Replacements in a nanobody designed against a TlpA family reductase

Target, a TlpA family protein disulfide reductase from Alkalicoccus: MSMPAFELYDIEEKRKYSSEEFQGKPLIITFWVSWCPDCNRDLEAKKVFYEAMDSDRLNMVMIHVPGRESEKGAGLKHYRDNNFPFLSLQDNGQKTYDAYQCMTLPTTVVVDKNGGVEAKFHDKASIQDMMPAVARVMM

Starting nanobody: EVKLVESGGGLVQPGGSLRLSCAASGSAFRYLPMGWYRQTPGKQRDLVADITPDGTTNYGDSVKGRFTISRDNTKNTVYLQMNSLKPEDTAVYYCYGFSFRLNIYWGQGTQVTVSS

The two are predicted to dock like this:
């Protein structure tokens, strides 16, 4: 199963990113919004994971879902305030969120180096639950 | 640092059973996802099964319903129960562990041969 394609600006609107640019290495995508306590818990765990890992072997990216925000500009403020070490893209409303058939916030998608979806995790999954899928795409 | 030692391999007739064990040394076992890959000469390693620290399992398609992975965190050991063995299951079976820092720990491998 291939990852749905996207072309999205980063959350600060500095550059446009294509899903194809992430191919060649495994990828973890996190769909998020600013007000979500589960998103904050999940992203803090991922920040710790990211700071410990070799970034040359694995890409991590966030996708902010403004169509699920309650207040304009909240996502960008949250991103800046938390100094996340990984890139956030900005969805068009929730178009990409819907294309990935996300049912929760956060939703985590683990993608192999060829763009194949290895696993999708709902809001109750921990980083520990995700690690076997990460291991499989790293092999 | 984690060291992994497999045991339980051997020669078995088709339809038979074997139980592989993977003993881990080191302090981190309870926190590692663990699993099994197998390799036939000249081929890449194939996923057999893996298991999270809290017991969630995943299986390769060719072994579903025949193999069962389990773990005993008090003995720092992961098990692979292999039932209804076929000649196609003949391979070297490697235990692995995966760390938060993306380190993959491999055991030395144990040979399983399914033959008349």
């Amino acid at each position: 199963m291939s990852m749905p394609a996207f072309e999205l600006y980063d959350i600060e609107e500095k550059r446009k990113y294509s899903s194809e640019e992430f191919q060649g290495k495994p990828l973890i995508i996190t769909f998020w919004v600013s007000w979500c306590p589960d998103c904050n818990r999940d992203l803090e765990a991922k920040k710790v994971f990211y700071e410990a890992m070799d970034s040359d072997r694995l890409n991590m990216v966030m996708i902010h879902v403004p169509g699920r925000e309650s207040e304009k500009g909240a996502g960008l403020k949250h991103y800046r305030d938390n100094n996340f070490p990984f890139l956030s893209l900005q969805d068009n409303g929730q178009k990409t969120y819907d294309a990935y058939q996300c049912m929760t916030l956060p939703t985590t998608v683990v993608v192999d180096k060829n763009g194949g979806v290895e696993a999708k995790f709902h809001d109750k999954a921990s980083i520990q639950d995700m690690m076997p899928a990460v291991a499989r795409v790293m092999m | 640092e984690v060291k992994l030692v497999e045991s339980g391999g051997g020669l078995v007739q088709p339809g038979g059973s074997l139980r592989l064990s993977c003993a881990a040394s080191g302090s981190a076992f309870r926190y590692l996802p663990m699993g099994w890959y197998r390799q036939t000469p000249g081929k890449q390693r194939d996923l057999v099964a893996d298991i999270t620290p809290d017991g969630t399992t995943n299986y390769g398609d060719s072994v579903k319903g025949r193999f069962t992975i389990s773990r005993d965190n008090t003995k720092n050991t992961v098990y692979l129960q292999m039932n209804s063995l076929k000649p196609e299951d003949t391979a070297v079976y490697y235990c692995y562990g995966f760390s938060f820092r993306l380190n993959i720990y491999w055991g030395q491998g144990t040979q399983v041969t399914v033959s008349s």

The site is mostly helical. It includes target F49, M53, R57 and L58, and a stretch from I127 to M139 where nonpolar side chains mix with the charged D129 and R136. Numbering is sequential along each chain, without an antibody scheme. All structures and binding outcomes here are computed predictions, not measurements. Each mutant is made from, and compared with, the incumbent, meaning the best design so far. Replacements always refer to the nanobody.

1. Is P33S predicted to strengthen, weaken or preserve binding? Result: Weaken, by this estimate. P33 in CDR1 rests against target M131 and P132, whereas the serine mutant cannot be placed reliably on the target. A polar hydroxyl may be unwelcome on this nonpolar patch. Proline stays.

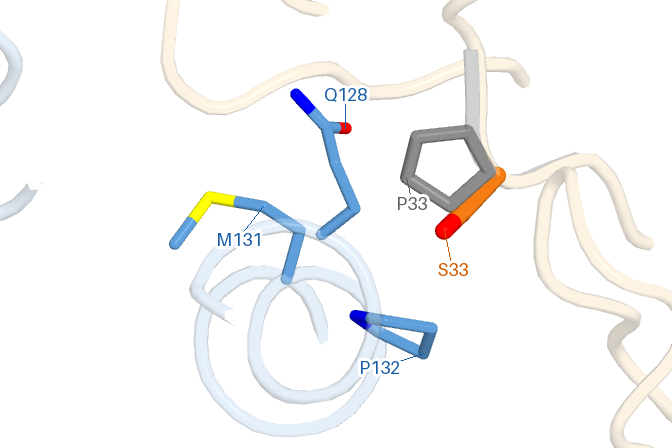
P33S laid onto the earlier design's pose near target M131 and P132, with the old side chain gray, the new one orange and target residues blue. Here and below, any dashes link polar atoms that lie close in one sampled model; some don't hold up in repeat predictions, and the text doesn't count them.

2. How does F100M+R101I compare with the incumbent in predicted affinity? Result: It falls short. In CDR3, F100 lies against target V48 and F49, while R101 only grazes target A52 and M53. The mutant has no dependable pose, and the effects of losing the ring and losing the charge cannot be separated. Neither replacement is kept.

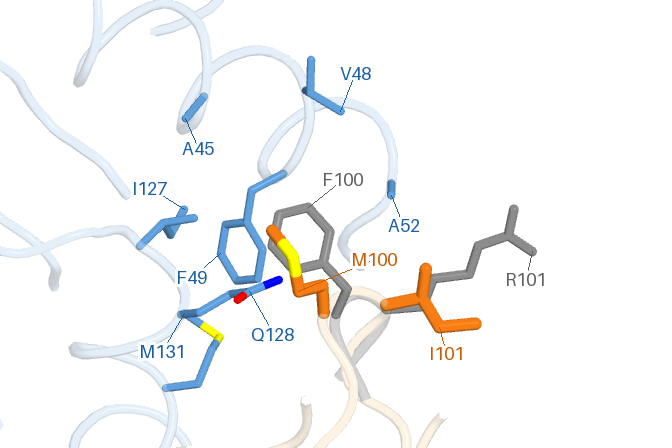
F100M+R101I with target residues including V48, F49 and A52.

3. Is complex formation predicted to be favored or disfavored by D54S? Result: Favored. The nanobody's D54, in CDR2, holds a negative charge close to another on target D129. Neutral serine makes only light contact there, so the gain probably comes from relieving repulsion. D54S enters the incumbent.

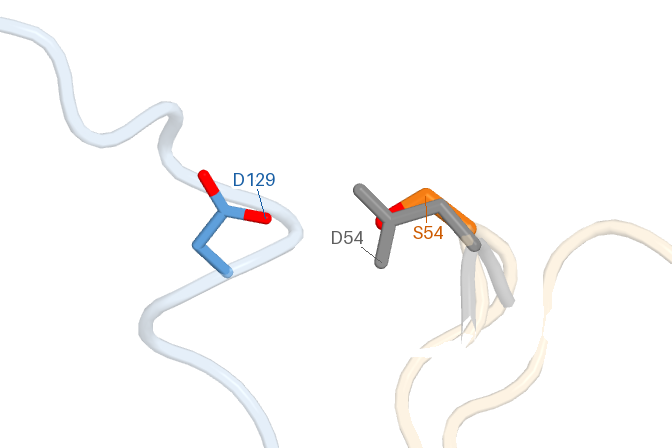
D54S beside target D129.

4. Should the F100V mutant be expected to bind better or worse than the incumbent? Result: Much worse. F100 reaches target V48, F49 and I127, but with valine the complex has no trustworthy pose. Valine is shorter and branches next to the backbone, so it may fail to reach this surface or may distort CDR3. Phenylalanine stays.

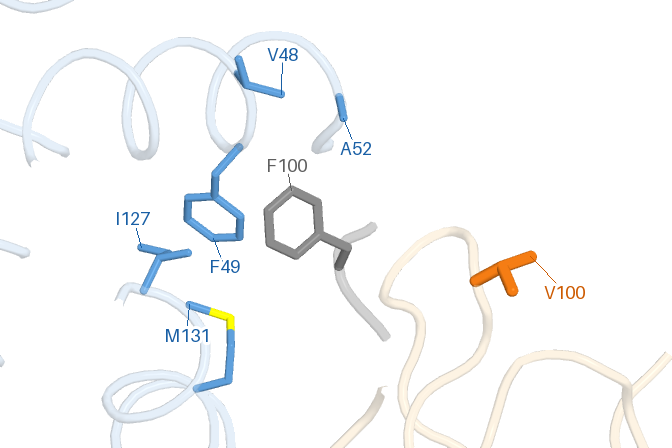
F100V laid onto the earlier design's pose near target V48, F49 and I127.

5. What is the best estimate of how Y96F affects binding? Result: It weakens it greatly, by this estimate. Y96, at the base of CDR3, leans on target M139. Phenylalanine removes only the hydroxyl, yet the mutant's placement becomes uncertain. The contact with methionine does not explain so large a loss. Tyrosine is retained.

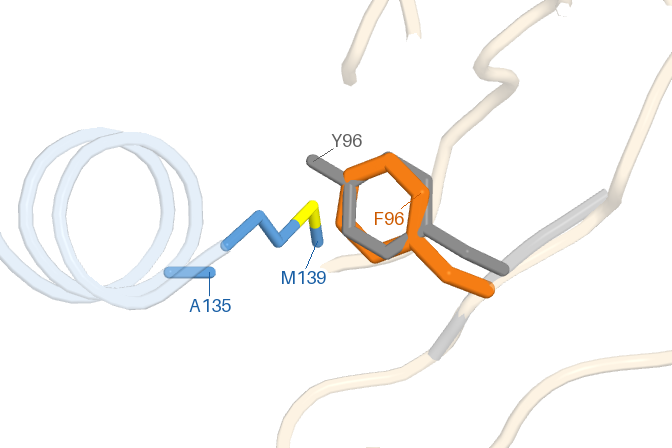
Y96F with target A135 and M139.

6. Where does P33A stand against the incumbent in modelled affinity? Result: It outperforms it. Alanine keeps proline's contacts with target M131 and P132, and the nanobody's P53 now meets target Q128. Given the loss with serine, the position seems to suit a small nonpolar group, and removing the ring may let the neighboring CDR2 settle closer. P33A is carried forward.

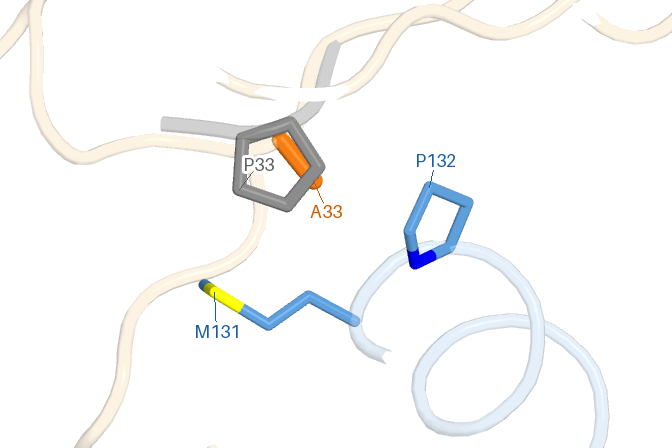
P33A with target M131 and P132.

7. With A33 in place, does F100V favor or disfavor the modelled complex? Result: It strongly disfavors it. F100 now lies against target F49, I127 and M131, and valine again leaves the pose unresolved. The same outcome on two backgrounds suggests that valine itself fits this position poorly. The incumbent stands.

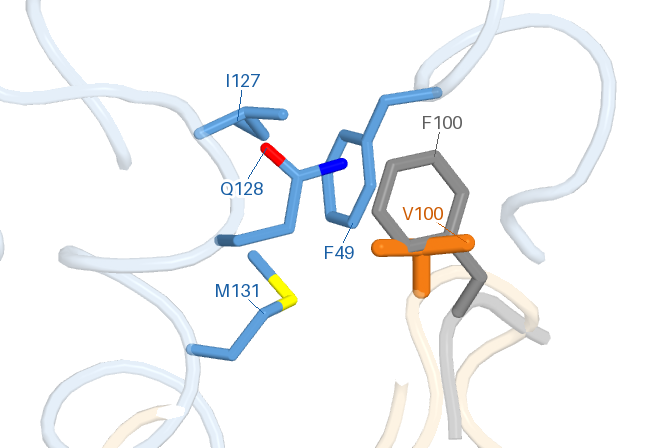
F100V with target F49, I127 and M131.

8. Is F100L expected to bind better or worse than the incumbent? Result: Better; predicted binding improves. Leucine keeps the contacts with target F49, I127 and M131, although the nanobody's I104 loses touch with target M138. An aromatic ring is evidently unnecessary. Leucine, like phenylalanine, branches one carbon farther out than valine, which may be what this spot needs. F100L is adopted.

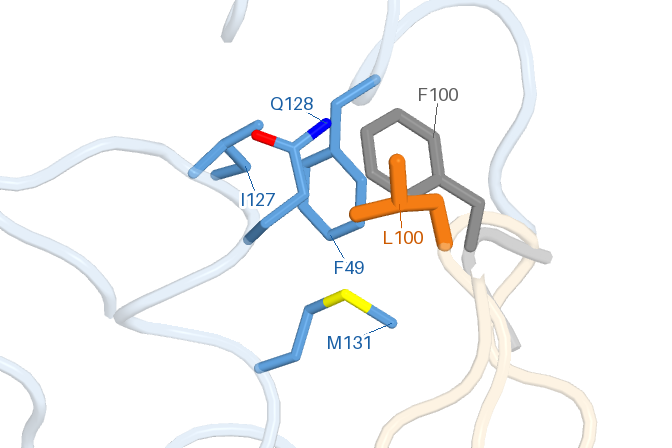
F100L with target F49, I127 and M131.

9. Does T52A strengthen, weaken or preserve computed binding? Result: It strengthens it, by this estimate. T52 in CDR2 touches target D129 and P132, and alanine keeps only P132 in this model. The contacts alone do not account for a gain, though a smaller group with no hydroxyl to bury may sit more easily against the proline ring. T52A joins the incumbent.

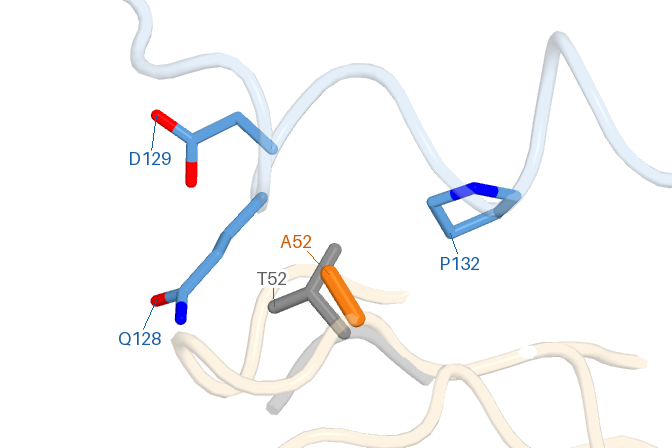
T52A with target D129 and P132.

10. How does the predicted affinity of P53I compare with the incumbent's? Result: It falls short. P53 in CDR2 contacts target Q128 and M131. Isoleucine holds only Q128, and the nanobody's Y96 slips away from target A135. Proline's constrained backbone may shape the loop in a way that another nonpolar residue cannot. P53 remains.

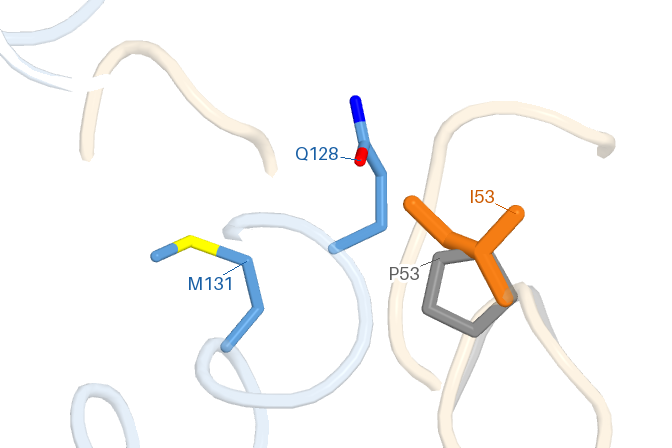
P53I with target Q128 and M131.

11. Is association predicted to be favored or disfavored by S99F? Result: Strongly disfavored. S99 in CDR3 merely brushes target M131, and the much larger phenylalanine does no more. Meanwhile the nanobody's P53 and L100 both lose their hold on M131. The replacement appears to disturb its neighbors while adding nothing of its own, and it is dropped.

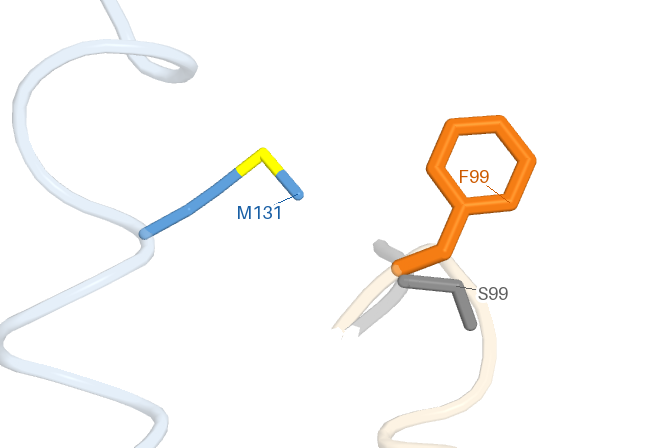
S99F beside target M131.

12. Would L100N be expected to bind better or worse than the incumbent? Result: Neither; the prediction is about the same. Leucine contacts target F49, I127 and M131, while asparagine retains only F49. That is surprising for a polar residue on a nonpolar patch. Asparagine branches where leucine does, so shape may matter more here than hydrophobicity. Leucine stays.

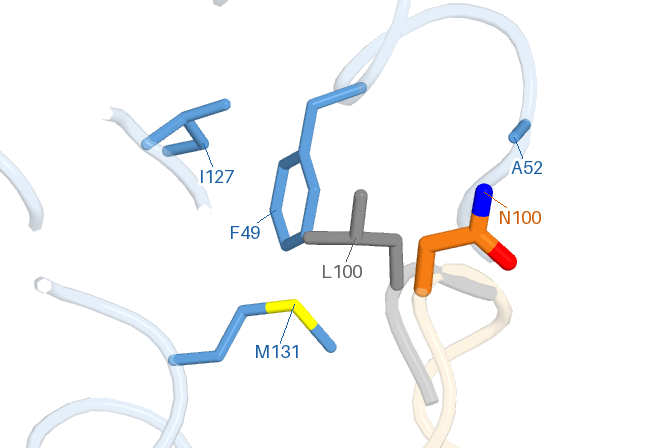
L100N with target F49, I127 and M131.

13. What is the estimated effect of T56S+N58T on binding? Result: It strengthens it, by this estimate. In CDR2, T56 only skims target D129, and N58 only skims target R136. After the replacements, S56 forms a hydrogen bond with D129 and T58 rests against R136. Either closer contact could contribute, and this mutant cannot divide the credit. Both are carried forward.

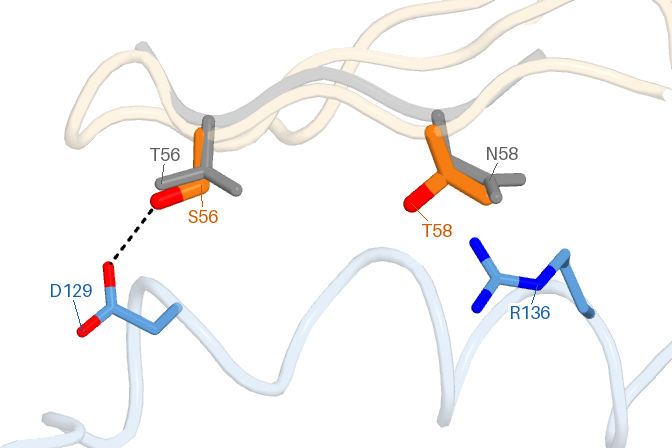
T56S+N58T with target D129 and R136.

14. How does L102V measure up to the incumbent in computed affinity? Result: It falls short. L102 in CDR3 nestles among target F49, M53, R57, L58 and M138, and its backbone forms a hydrogen bond with R57. Valine loses R57 and L58, including that bond, and the nanobody's I104 loses target M138. A new hydrogen bond from T58 to target R136 and a contact from F98 to target F49 do not compensate. The pocket seems to need leucine's reach, and L102 is kept.

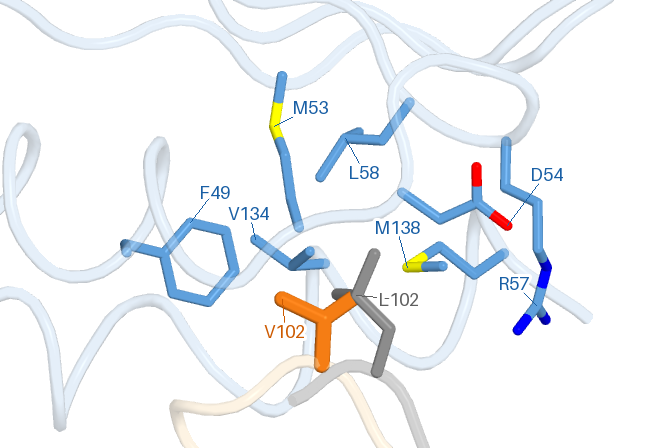
L102V with target F49, M53, R57, L58 and M138.

15. Does D50N+S99D favor or disfavor the predicted complex? Result: It strongly disfavors it. D50 in CDR2 forms a salt bridge with target R136 and touches target P132. Asparagine keeps P132 but offers R136 only a neutral hydrogen bond, and the nanobody's T58 loses its contact with R136. D99, like serine, is marginal against target M131. The lost charge pair is a plausible cause, but position 99 has already proved sensitive, so neither replacement can be singled out. Both are discarded.

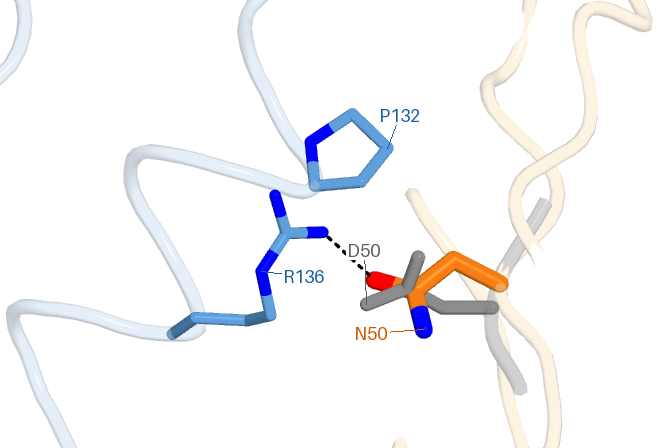
D50N with target P132 and R136.

16. Is the I104G mutant expected to bind better or worse than the incumbent? Result: Worse; predicted binding drops. I104 in CDR3 covers target M138 and M139, while glycine makes no lasting contact. The nanobody's L47, Y96 and F98 also lose target R136, A135 and M131, respectively. Removing the side chain and freeing the backbone probably loosens the wider interface. Isoleucine stays.

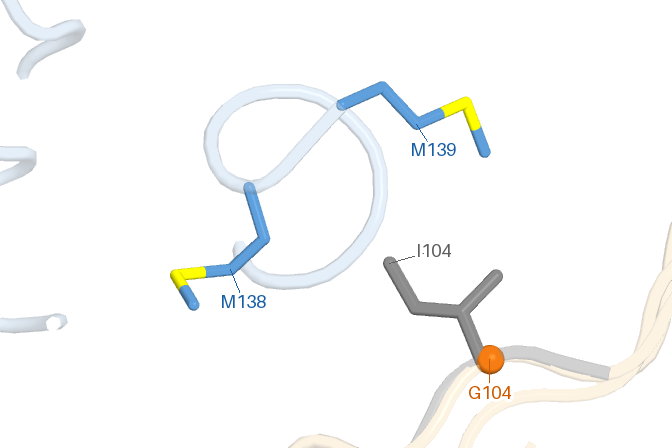
I104G with target M138 and M139.

17. Is Y96D predicted to strengthen, weaken or preserve binding? Result: Weaken, by this estimate. Y96 now contacts target A135 and M139, and the shorter, charged aspartate keeps only M139. Lost coverage may contribute, but phenylalanine keeps the ring and also fares badly, so a ring alone seems insufficient. Tyrosine is retained.

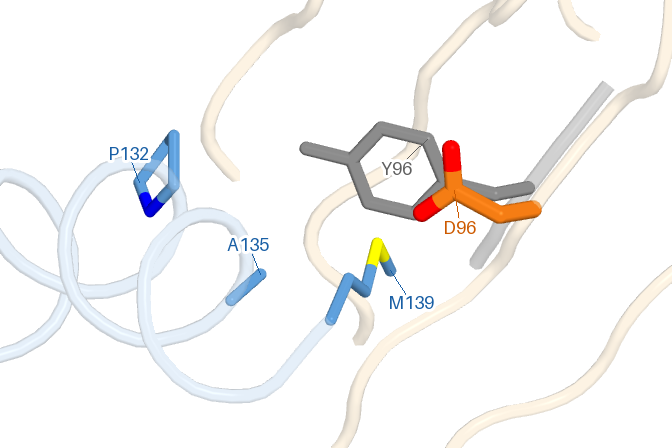
Y96D with target A135 and M139.

18. How does S56K compare with the incumbent in predicted affinity? Result: It matches it closely. S56 forms a hydrogen bond with target D129, whereas lysine lies against D129 without forming a salt bridge. The particular bond from serine therefore seems dispensable, and an opposite charge nearby brings no evident gain. Serine stays.

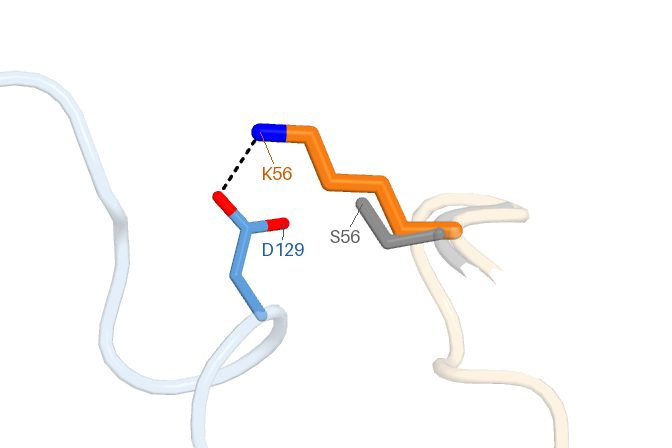
S56K beside target D129.

The best design overall carries P33A+T52A+D54S+T56S+N58T+F100L. It is predicted to bind far better than the starting nanobody, and its interface is modelled with confidence.

Final nanobody: EVKLVESGGGLVQPGGSLRLSCAASGSAFRYLAMGWYRQTPGKQRDLVADIAPSGSTTYGDSVKGRFTISRDNTKNTVYLQMNSLKPEDTAVYYCYGFSLRLNIYWGQGTQVTVSS

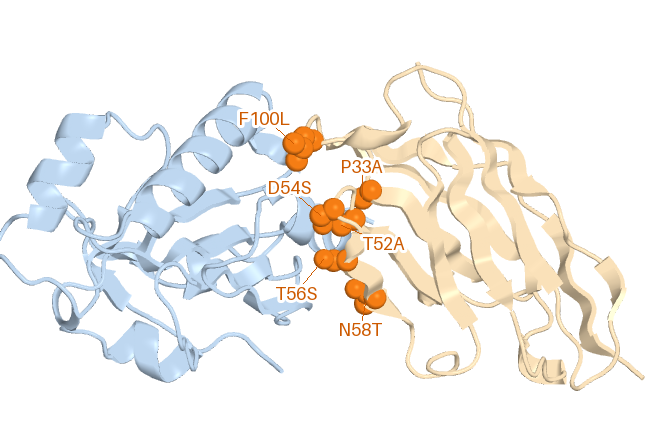
The whole final complex, with the target pale blue, the nanobody pale orange and side chains that differ from the start as orange spheres.

What does this target want from a binder? The predictions favor broad nonpolar coverage of its methionine-rich surface, mainly from CDR3. The nanobody's L102 fills the pocket around target F49, M53, L58 and M138 while its backbone bonds to target R57. F98, never replaced here, spans target M131, V134, A135 and M138. Y96 and I104 close around target M139, together with framework Y37 and W106. Position 100 does best with leucine or the similarly branched asparagine.

Near target M131 and P132, the predictions favor compact nonpolar residues on the nanobody: alanine at 33 and 52, and proline at 53. Facing target D129, they favor neutral serine at 54, which forms a hydrogen bond with it in the final model, and accept serine or lysine at 56. Target R136 is met by the salt bridge from D50, flanked by L47 and T58, although the value of that bridge is never isolated.

The predictions argue against a negative charge at nanobody position 54, serine at 33, isoleucine at 53, a bulky ring at 99, valine at 100 or 102, and glycine at 104. They also argue against exchanging Y96 for aspartate or even for the closely related phenylalanine.